An arginine at the start of a helix, just past a short loop, is the most distinctive residue of this site on the SAV-6107-like HEPN domain-containing protein from Amycolatopsis. Around it lie an aspartate, several histidines and a scattering of nonpolar side chains. The binder is an antibody Fv. All structures here are computed, as is each verdict on whether binding rises or falls, and no experiment has checked them.

Target sequence: MTSVLTDNLGNTRPVPRPRPRPVTSDTLAELARLAALAELARRSSPSLMHHAILAGTSPATVAAAAQVDVAEAHIRWHEWADTAVGRDEYLRVHTAFAEAVVARHDALEEDL

Starting design: VH: EVTLKESGPALVKPTQTLTLTCTFSGFSLSELNVQIGWIRQPPGKALEWLANIDGDDNKYYNPSLKNRLTISKDTSKNQVVLTMTNMDPVDTATYYCARVRNGRLAVWGQGTMVTVSS VL: DIQMTQSPSSLSASVGDRVTITCLASEDINYEIAWYQQKPGKAPKLLIYANSFLDSGVPSRFSGSGSGTDYTLTISSLQPEDFATYYCQQGYTDVLTFGGGTKVEIK

Folding the sequences together gives this model.
């Protein structure tokens, strides 16, 4: 059913329907917001990984919480830690990650 | 951009003291986990680490050469200085300085050749 | 200090070959090993640090592995530009030590 406009003389023409908001503009804004959240999480998670591991949480558990495999967690942690933590803490957490990466690799090879 | 450049004499006589200067830019020794290190390489031979210094003035030396080496820094000039006493022809080598981070030699200077002969 | 025994001292290989270079540390170095490439007349270049991390711009055919005292650099498919001498170096202690080097020649 099409609405019409009627002028003072009774002539009619179709009423333009309100156009839906352009999806691309709203969609692009939402994509930008999601990208910003992802970047914030990426920048913040290495320090959380670091302190959790120093407190006794395994690298495998930390990686699972971050929803990445332990090798990826190791890379993300190292990129931050290299310039952000002192040598003693760096060595402790690096060793823990490296051992977990080796253990993960060994487990996958045994299942073959 | 991080750069390092070695300077010093190309020729030294036996028994003299060698003084080498590393001039660096693009970073500060006050950065966490950063050191400046010295490495040498005799022609056709392996790399040999000599000494490191950090921003807190902690100094680390190759034990076999410790009695002959002194490392120091001048942070106002972005320079690190290595001295090596009692030079001998076996000390003929290319001498490099490098930025050290967490135990690795991440950025190297181009090196300076030092020949020890009479 | 920690001695690094690198082997072989030299090798020849063809383009496309898989090349393996090993370093044995006299004590456990807990993954704190770096690998360097040096071409004639040039300063060494960092390839791999902390055992398995590639330095920026290093091709993915280079990889590092190992644990404890036994570490390995692997070039999965040797290229003509990989003709060089390779060195390992431990950074676990404050006294840094290098291996003796491995000269890689392309047949």

Numbering runs sequentially along each chain, and binder residues are marked VH or VL. At the start, CDR-H3 meets target D82 and R87, while VL spreads across the helices on either side of the loop. Each variant is built on the baseline, the best design so far, and judged against it.

## Variant 1: CDR-H3

VH N102I + VH R104Y is expected to reduce affinity, so the starting design remains the baseline. VH N102 hydrogen-bonds to target D82 and R87, and VH R104 forms a salt bridge with target D82. Isoleucine has no polar side-chain group and tyrosine no positive charge, which may explain the loss, but the variant cannot be placed reliably on the target.

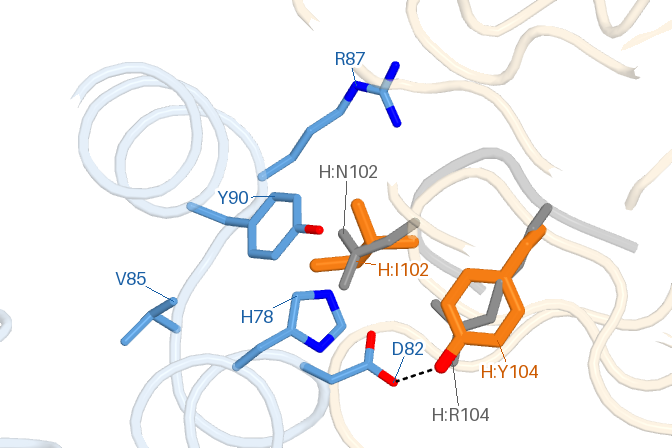
VH N102I + VH R104Y near target D82, R87 and Y90, with old side chains in gray, new ones in orange and target residues in blue. Here and below, any dashes link polar atoms that lie close in one sampled model; the text follows the consensus of the predictions, so the two can differ.

## Variant 2: CDR-H3 and CDR-L3

The predicted effect of VH R104K + VL G91P is negative, and neither edit is kept. Lysine preserves the charge facing target D82 but lacks arginine's broad hydrogen-bonding group. Proline restricts the backbone at VL position 91, where glycine makes a backbone hydrogen bond to target R87. Either could matter, and the modelled complex is too uncertain to say which.

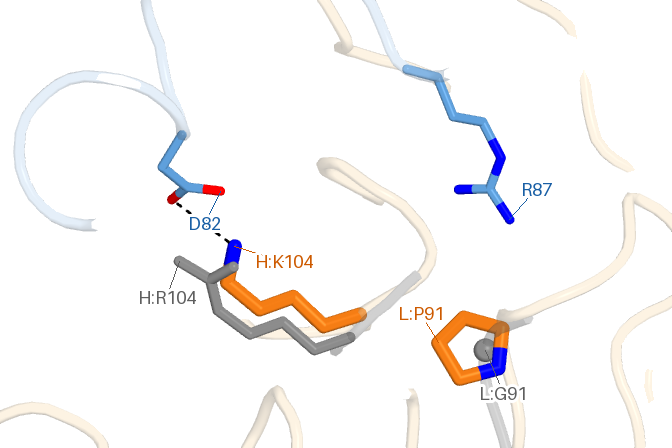
VH R104K + VL G91P beside target D82 and R87.

## Variant 3: CDR-L2

VL N51F is far superior by the score and becomes the baseline. The asparagine has no consistent partner on the target, whereas phenylalanine rests against target A98 and V102. These nonpolar residues sit a helical turn apart, and covering them with a hydrophobic ring probably supplies the gain without sacrificing an existing contact.

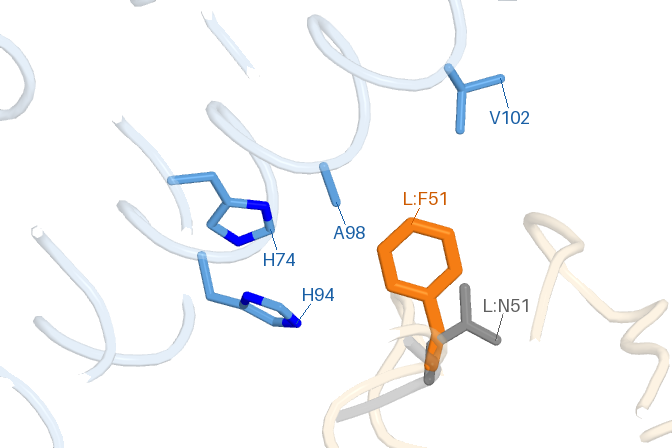
VL N51F with target H74, H94, A98 and V102.

## Variant 4: CDR-L1

VL Y31G is inferior by the score and is dropped. Tyrosine lies along target T95, A98 and E99, while glycine only grazes target H94. Nearby, VL N30 picks up target H94 and T95 and VL E32 meets target Y90, but VH N102 and VL E32 lose their polar links to target R87. The new contacts apparently cannot make up for those links and the missing ring.

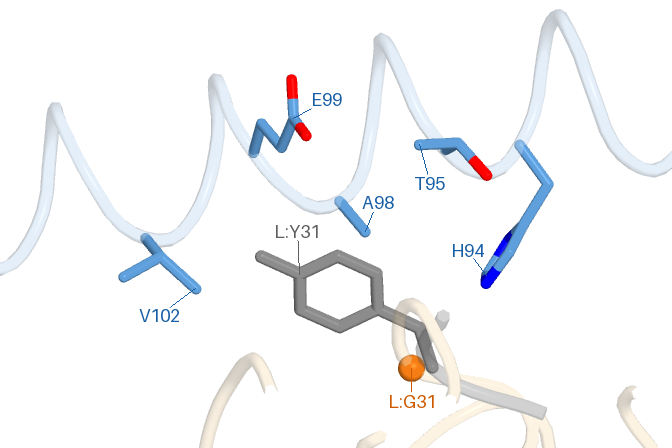
VL Y31G beside target H94, T95, A98 and E99.

## Variant 5: CDR-H3 and CDR-L2

VH N102F + VL F53I is expected to enhance affinity, and both edits join the baseline. VH F102 trades the asparagine's hydrogen bonds for packing against target D82, R87 and Y90. VL I53 touches target H74, I75 and H78, as phenylalanine does. Elsewhere, VL N30 gains hydrogen bonds to target H94 and T95, VL Y31 leaves target T95, and VL E32 gives up its salt bridge with target R87 while meeting target Y90.

An aromatic ring can sit favorably against arginine and tyrosine, so a site that looks polar may still welcome phenylalanine. Because the edits arrive together, however, the credit belongs to the pair.

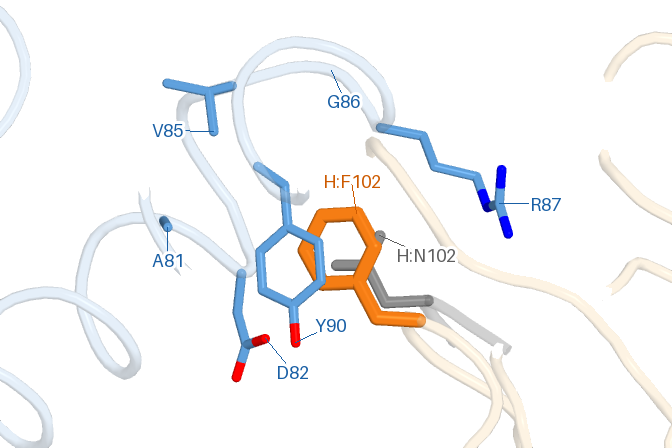
VH N102F among target D82, R87 and Y90.

## Variant 6: CDR-H1

The predicted effect of VH L32I is neutral, so leucine stays. Leucine spans target T83, A84 and V85, while isoleucine, which branches closer to the backbone, reaches only target T83. The lost contacts seem to contribute little.

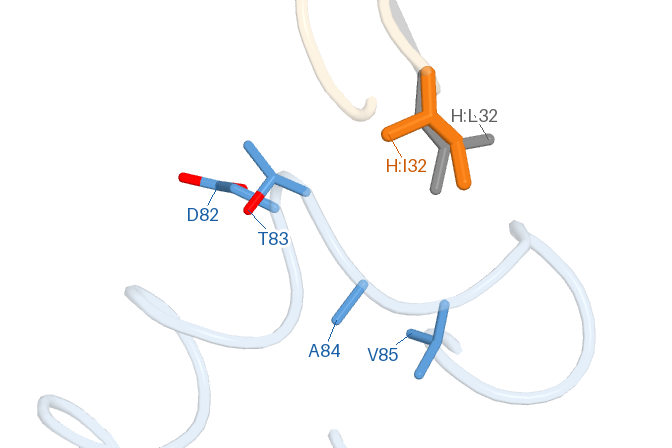
VH L32I next to target T83, A84 and V85.

## Variant 7: CDR-H3 and CDR-L1

With VH F102N + VL N30T, the predicted effect is negative and the baseline holds. The restored asparagine hydrogen-bonds to target D82 and R87, and VL E32 regains its salt bridge with target R87. However, VL T30 touches target T95 without the earlier hydrogen bonds to target H94 and T95, and VL Y92 slips off target L91. Recovering polar bonds in one place does not appear to cover the combined losses.

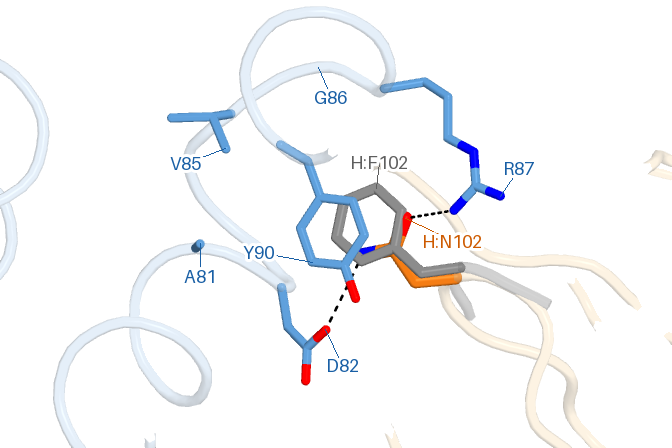
VH F102N facing target D82, R87 and Y90.

## Variant 8: CDR-L1 and CDR-L2

VL E32Q + VL A50G is about level by the score and is not adopted. Glutamine retains the glutamate's hydrogen bond to target H94 and contact with target L91, but loses target Y90. VL G50 makes a backbone hydrogen bond to target H94, which alanine only brushes, while VL N30 loses its own. These changes may cancel, and they suggest that VL position 32 can do without a negative charge.

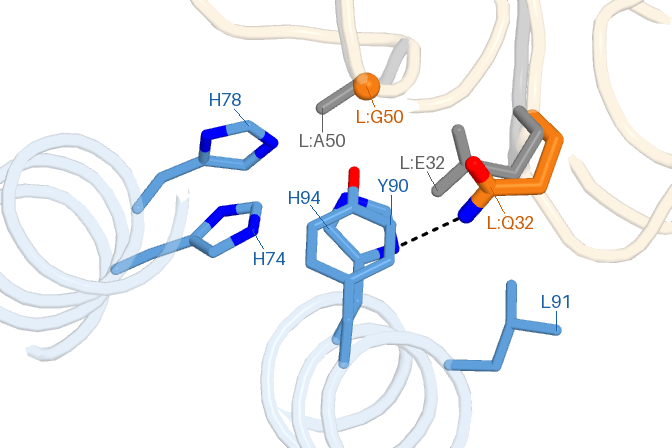
VL E32Q + VL A50G around target Y90, L91 and H94.

## Variant 9: CDR-L1 and CDR-L2

VL N30Q + VL I53F is expected to reduce affinity and is set aside. The longer glutamine still hydrogen-bonds to target T95, but the backbone bond to target H94 disappears. Phenylalanine meets the same target residues as isoleucine, H74, I75 and H78. Meanwhile VL E32 loses its packing against target H94 and VL F51 leaves target V101, so the larger side chains may shift how VL sits.

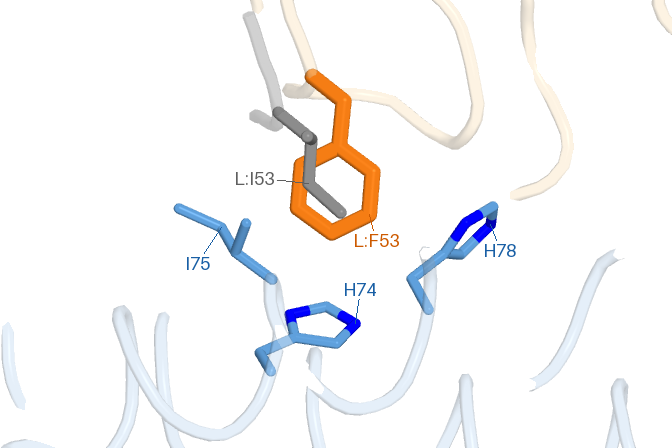
VL I53F against target H74, I75 and H78.

## Variant 10: VL framework and CDR-L3

By the score, VL Y49W + VL Y92H is far inferior, and both tyrosines stay. Tryptophan preserves the framework contact with target H78. VL H92 keeps a backbone hydrogen bond to target R87 but no longer covers target L91. VL E32 also parts from target Y90, and VL N30 loses its bond to target H94. A bulkier framework residue and a smaller, more polar loop residue may together loosen the fit along this helix.

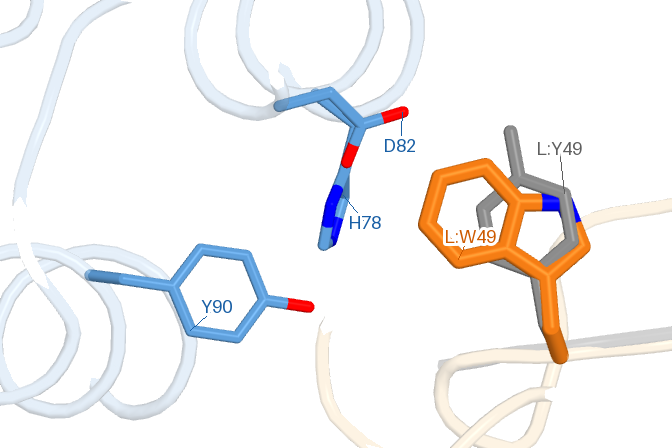
VL Y49W near target H78, D82 and Y90.

## Variant 11: CDR-L1

VL Y31H is expected to leave affinity about unchanged, and the baseline keeps tyrosine. Tyrosine here touches target H94, A98, E99 and V102, while histidine touches only target A98. Given the setback with glycine, a ring that reaches target A98 may provide most of what this position offers.

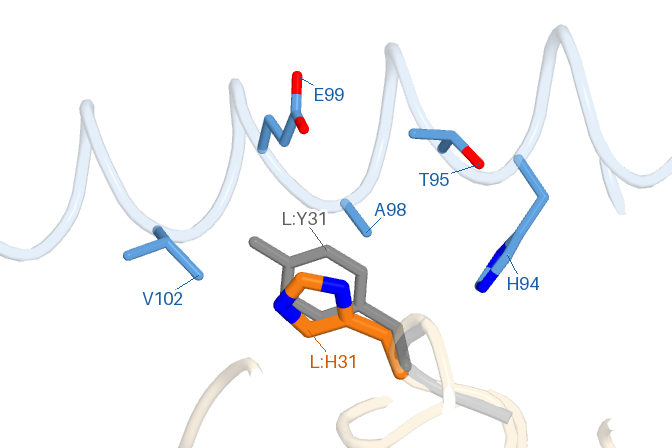
VL Y31H alongside target H94, A98, E99 and V102.

## Variant 12: CDR-H3 and CDR-L2

The predicted effect of VH F102N + VL F51G is strongly negative, so neither is carried forward. The edits remove one ring from target D82, R87 and Y90 and another from target A98, V101 and V102. No dependable model of the new interface emerges. Variant 3 makes the loss of VL F51 a likely contributor, though its share is unknown.

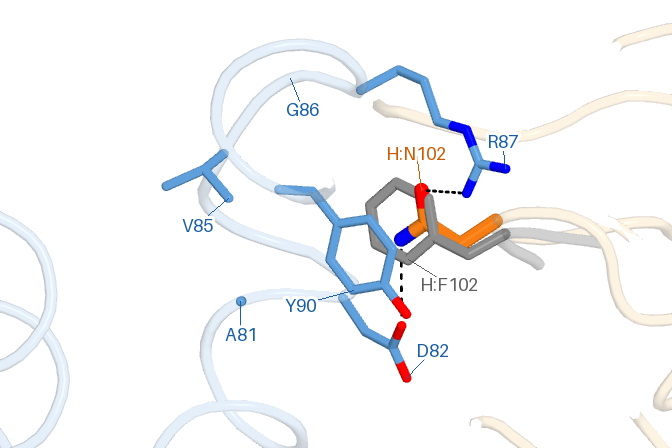
VH F102N with target D82, R87 and Y90.

## Variant 13: CDR-L1 and CDR-L2

VL Y31R + VL A50Y is expected to reduce affinity sharply and is discarded. Arginine replaces the ring on target A98 with a flexible, charged chain. VL A50 already skims target H74, H78, Y90 and H94, so tyrosine may be too large for the space. Crowding remains a guess, because the variant's position on the target is unresolved.

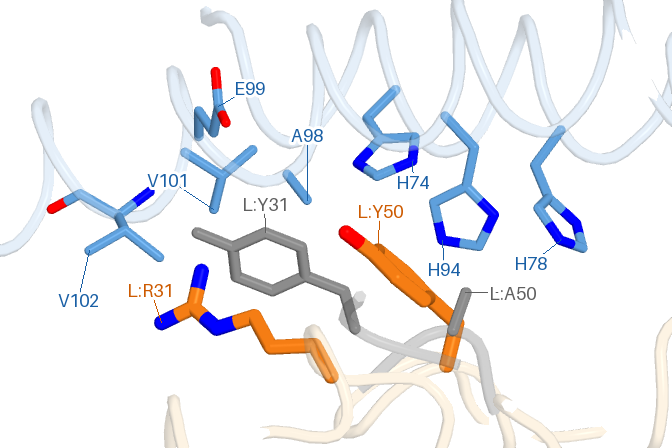
VL Y31R + VL A50Y near target H74, H78, H94, A98 and E99.

## Variant 14: CDR-L1

For VL N30K + VL E32L the predicted effect is positive, and the pair enters the baseline. Leucine packs against target Y90, L91 and H94, as glutamate does, but without its hydrogen bonds. Lysine keeps the backbone bond to target H94 and lets go of target T95. Between them, VL Y31 gains a backbone hydrogen bond to target H94 and contact with target T95.

In the previous baseline, VL E32 has no salt bridge with target R87, so leucine may fill the space without the cost of burying an unpaired charge. Neither edit is tested alone, which leaves that explanation open.

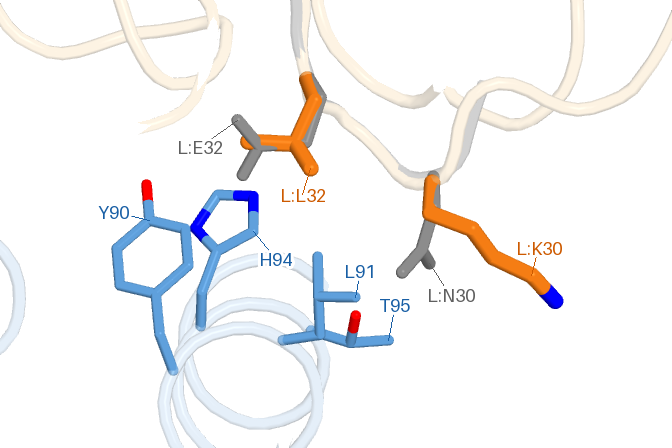
VL N30K + VL E32L beside target Y90, L91, H94 and T95.

## Variant 15: CDR-H3 and CDR-L1

VH F102N + VL Y31G is inferior by the score, leaving the baseline intact. Asparagine hydrogen-bonds to target D82 and touches target Y90, but lacks the ring's contact with target R87. Glycine gives up the tyrosine's hold on target H94, T95, A98 and E99 for a faint touch on target H94. VL S67 reaches target V102 and the VL G91 backbone bonds to target R87, apparently too little to compensate.

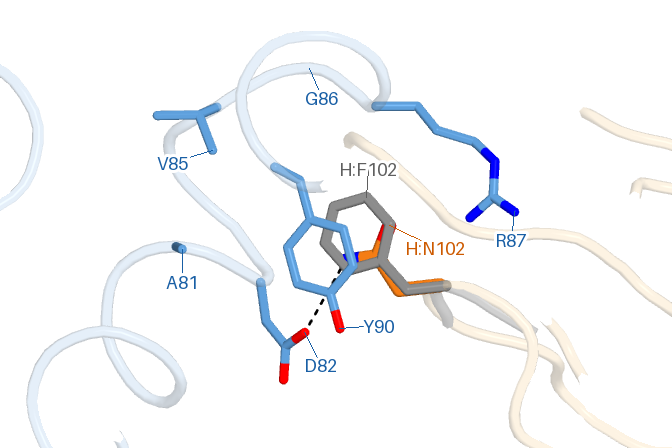
VH F102N by target D82, R87 and Y90.

## Variant 16: CDR-L1 and CDR-L2

A strongly negative predicted effect rules out VL Y31V + VL I53S. Valine scarcely reaches target H94 and A98, where tyrosine packs, and serine offers only a glancing contact with target I75 in place of isoleucine's spread over target H74, I75 and H78. VL K30 loses its bond to target H94, and VL F51 leaves target V101. Shortening both side chains probably weakens the fit on both helices at once.

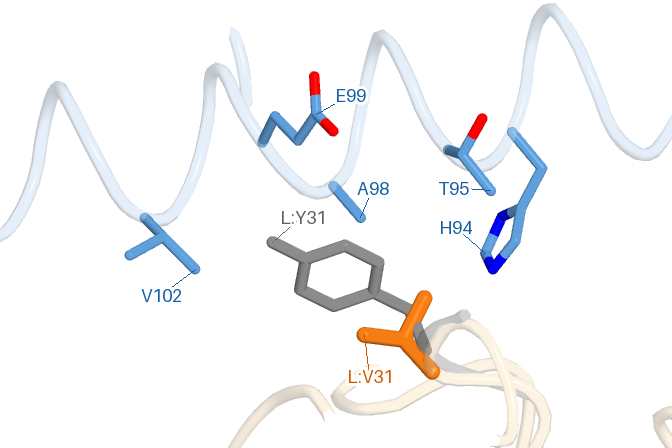
VL Y31V facing target H94, T95, A98 and E99.

## Variant 17: CDR-L2

On its own, VL I53S is expected to reduce affinity, and isoleucine is retained. Serine touches target I75 but misses target H74 and H78, and VL Y31 loses its hold on target H94 and T95. A small polar residue seems a poor cover for this surface. The drop is milder than in variant 16, which suggests that VL Y31V adds a cost there.

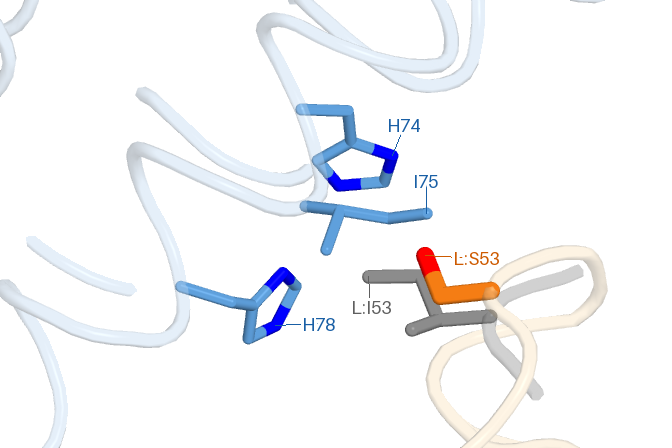
VL I53S next to target H74, I75 and H78.

## What the predictions favor

The best design overall is variant 14, carrying VH N102F + VL N30K + VL E32L + VL N51F + VL F53I. It is far superior to the start by the score, and its interface is predicted with confidence.

Final design: VH: EVTLKESGPALVKPTQTLTLTCTFSGFSLSELNVQIGWIRQPPGKALEWLANIDGDDNKYYNPSLKNRLTISKDTSKNQVVLTMTNMDPVDTATYYCARVRFGRLAVWGQGTMVTVSS VL: DIQMTQSPSSLSASVGDRVTITCLASEDIKYLIAWYQQKPGKAPKLLIYAFSILDSGVPSRFSGSGSGTDYTLTISSLQPEDFATYYCQQGYTDVLTFGGGTKVEIK

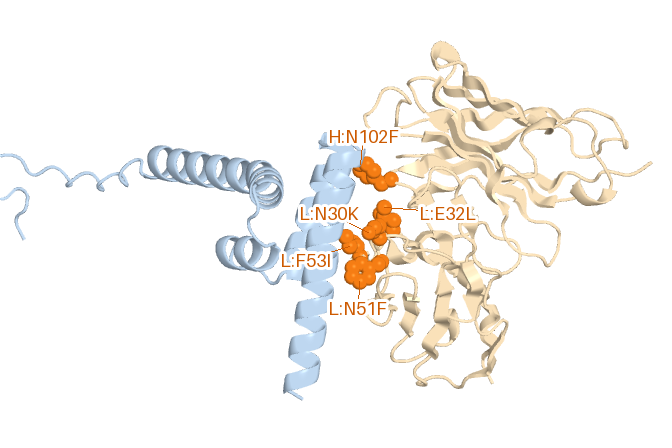
The whole final complex, with the target in pale blue, the binder in pale orange and side chains that differ from the start as orange spheres.

The predictions favor nonpolar coverage of the target's helices. The clearest case is an aromatic ring at VL position 51, over target A98, V101 and V102. Single edits also support a ring at VL position 31, either tyrosine or histidine, and isoleucine over serine at VL position 53, against target H74, I75 and H78. Paired edits point, less directly, to phenylalanine at VH position 102 beside target R87 and Y90, and to leucine at VL position 32 against target Y90, L91 and H94.

Polar contacts frame this packing in the best model. VH R104 pairs with target D82, VH N33 bonds to the backbone of target D82 and V85, and the VL backbone bonds to target H94 from positions 30 and 31 and to target R87 from position 92.

The predictions disfavor small side chains at VL positions 31, 51 and 53. On the evidence of combined edits only, they also discourage extra bulk at VL positions 49 and 50, proline at VL position 91, histidine at VL position 92 and replacing VH R104. Overall, they favor side chains that fit closely against the helices, even at the price of some hydrogen bonds.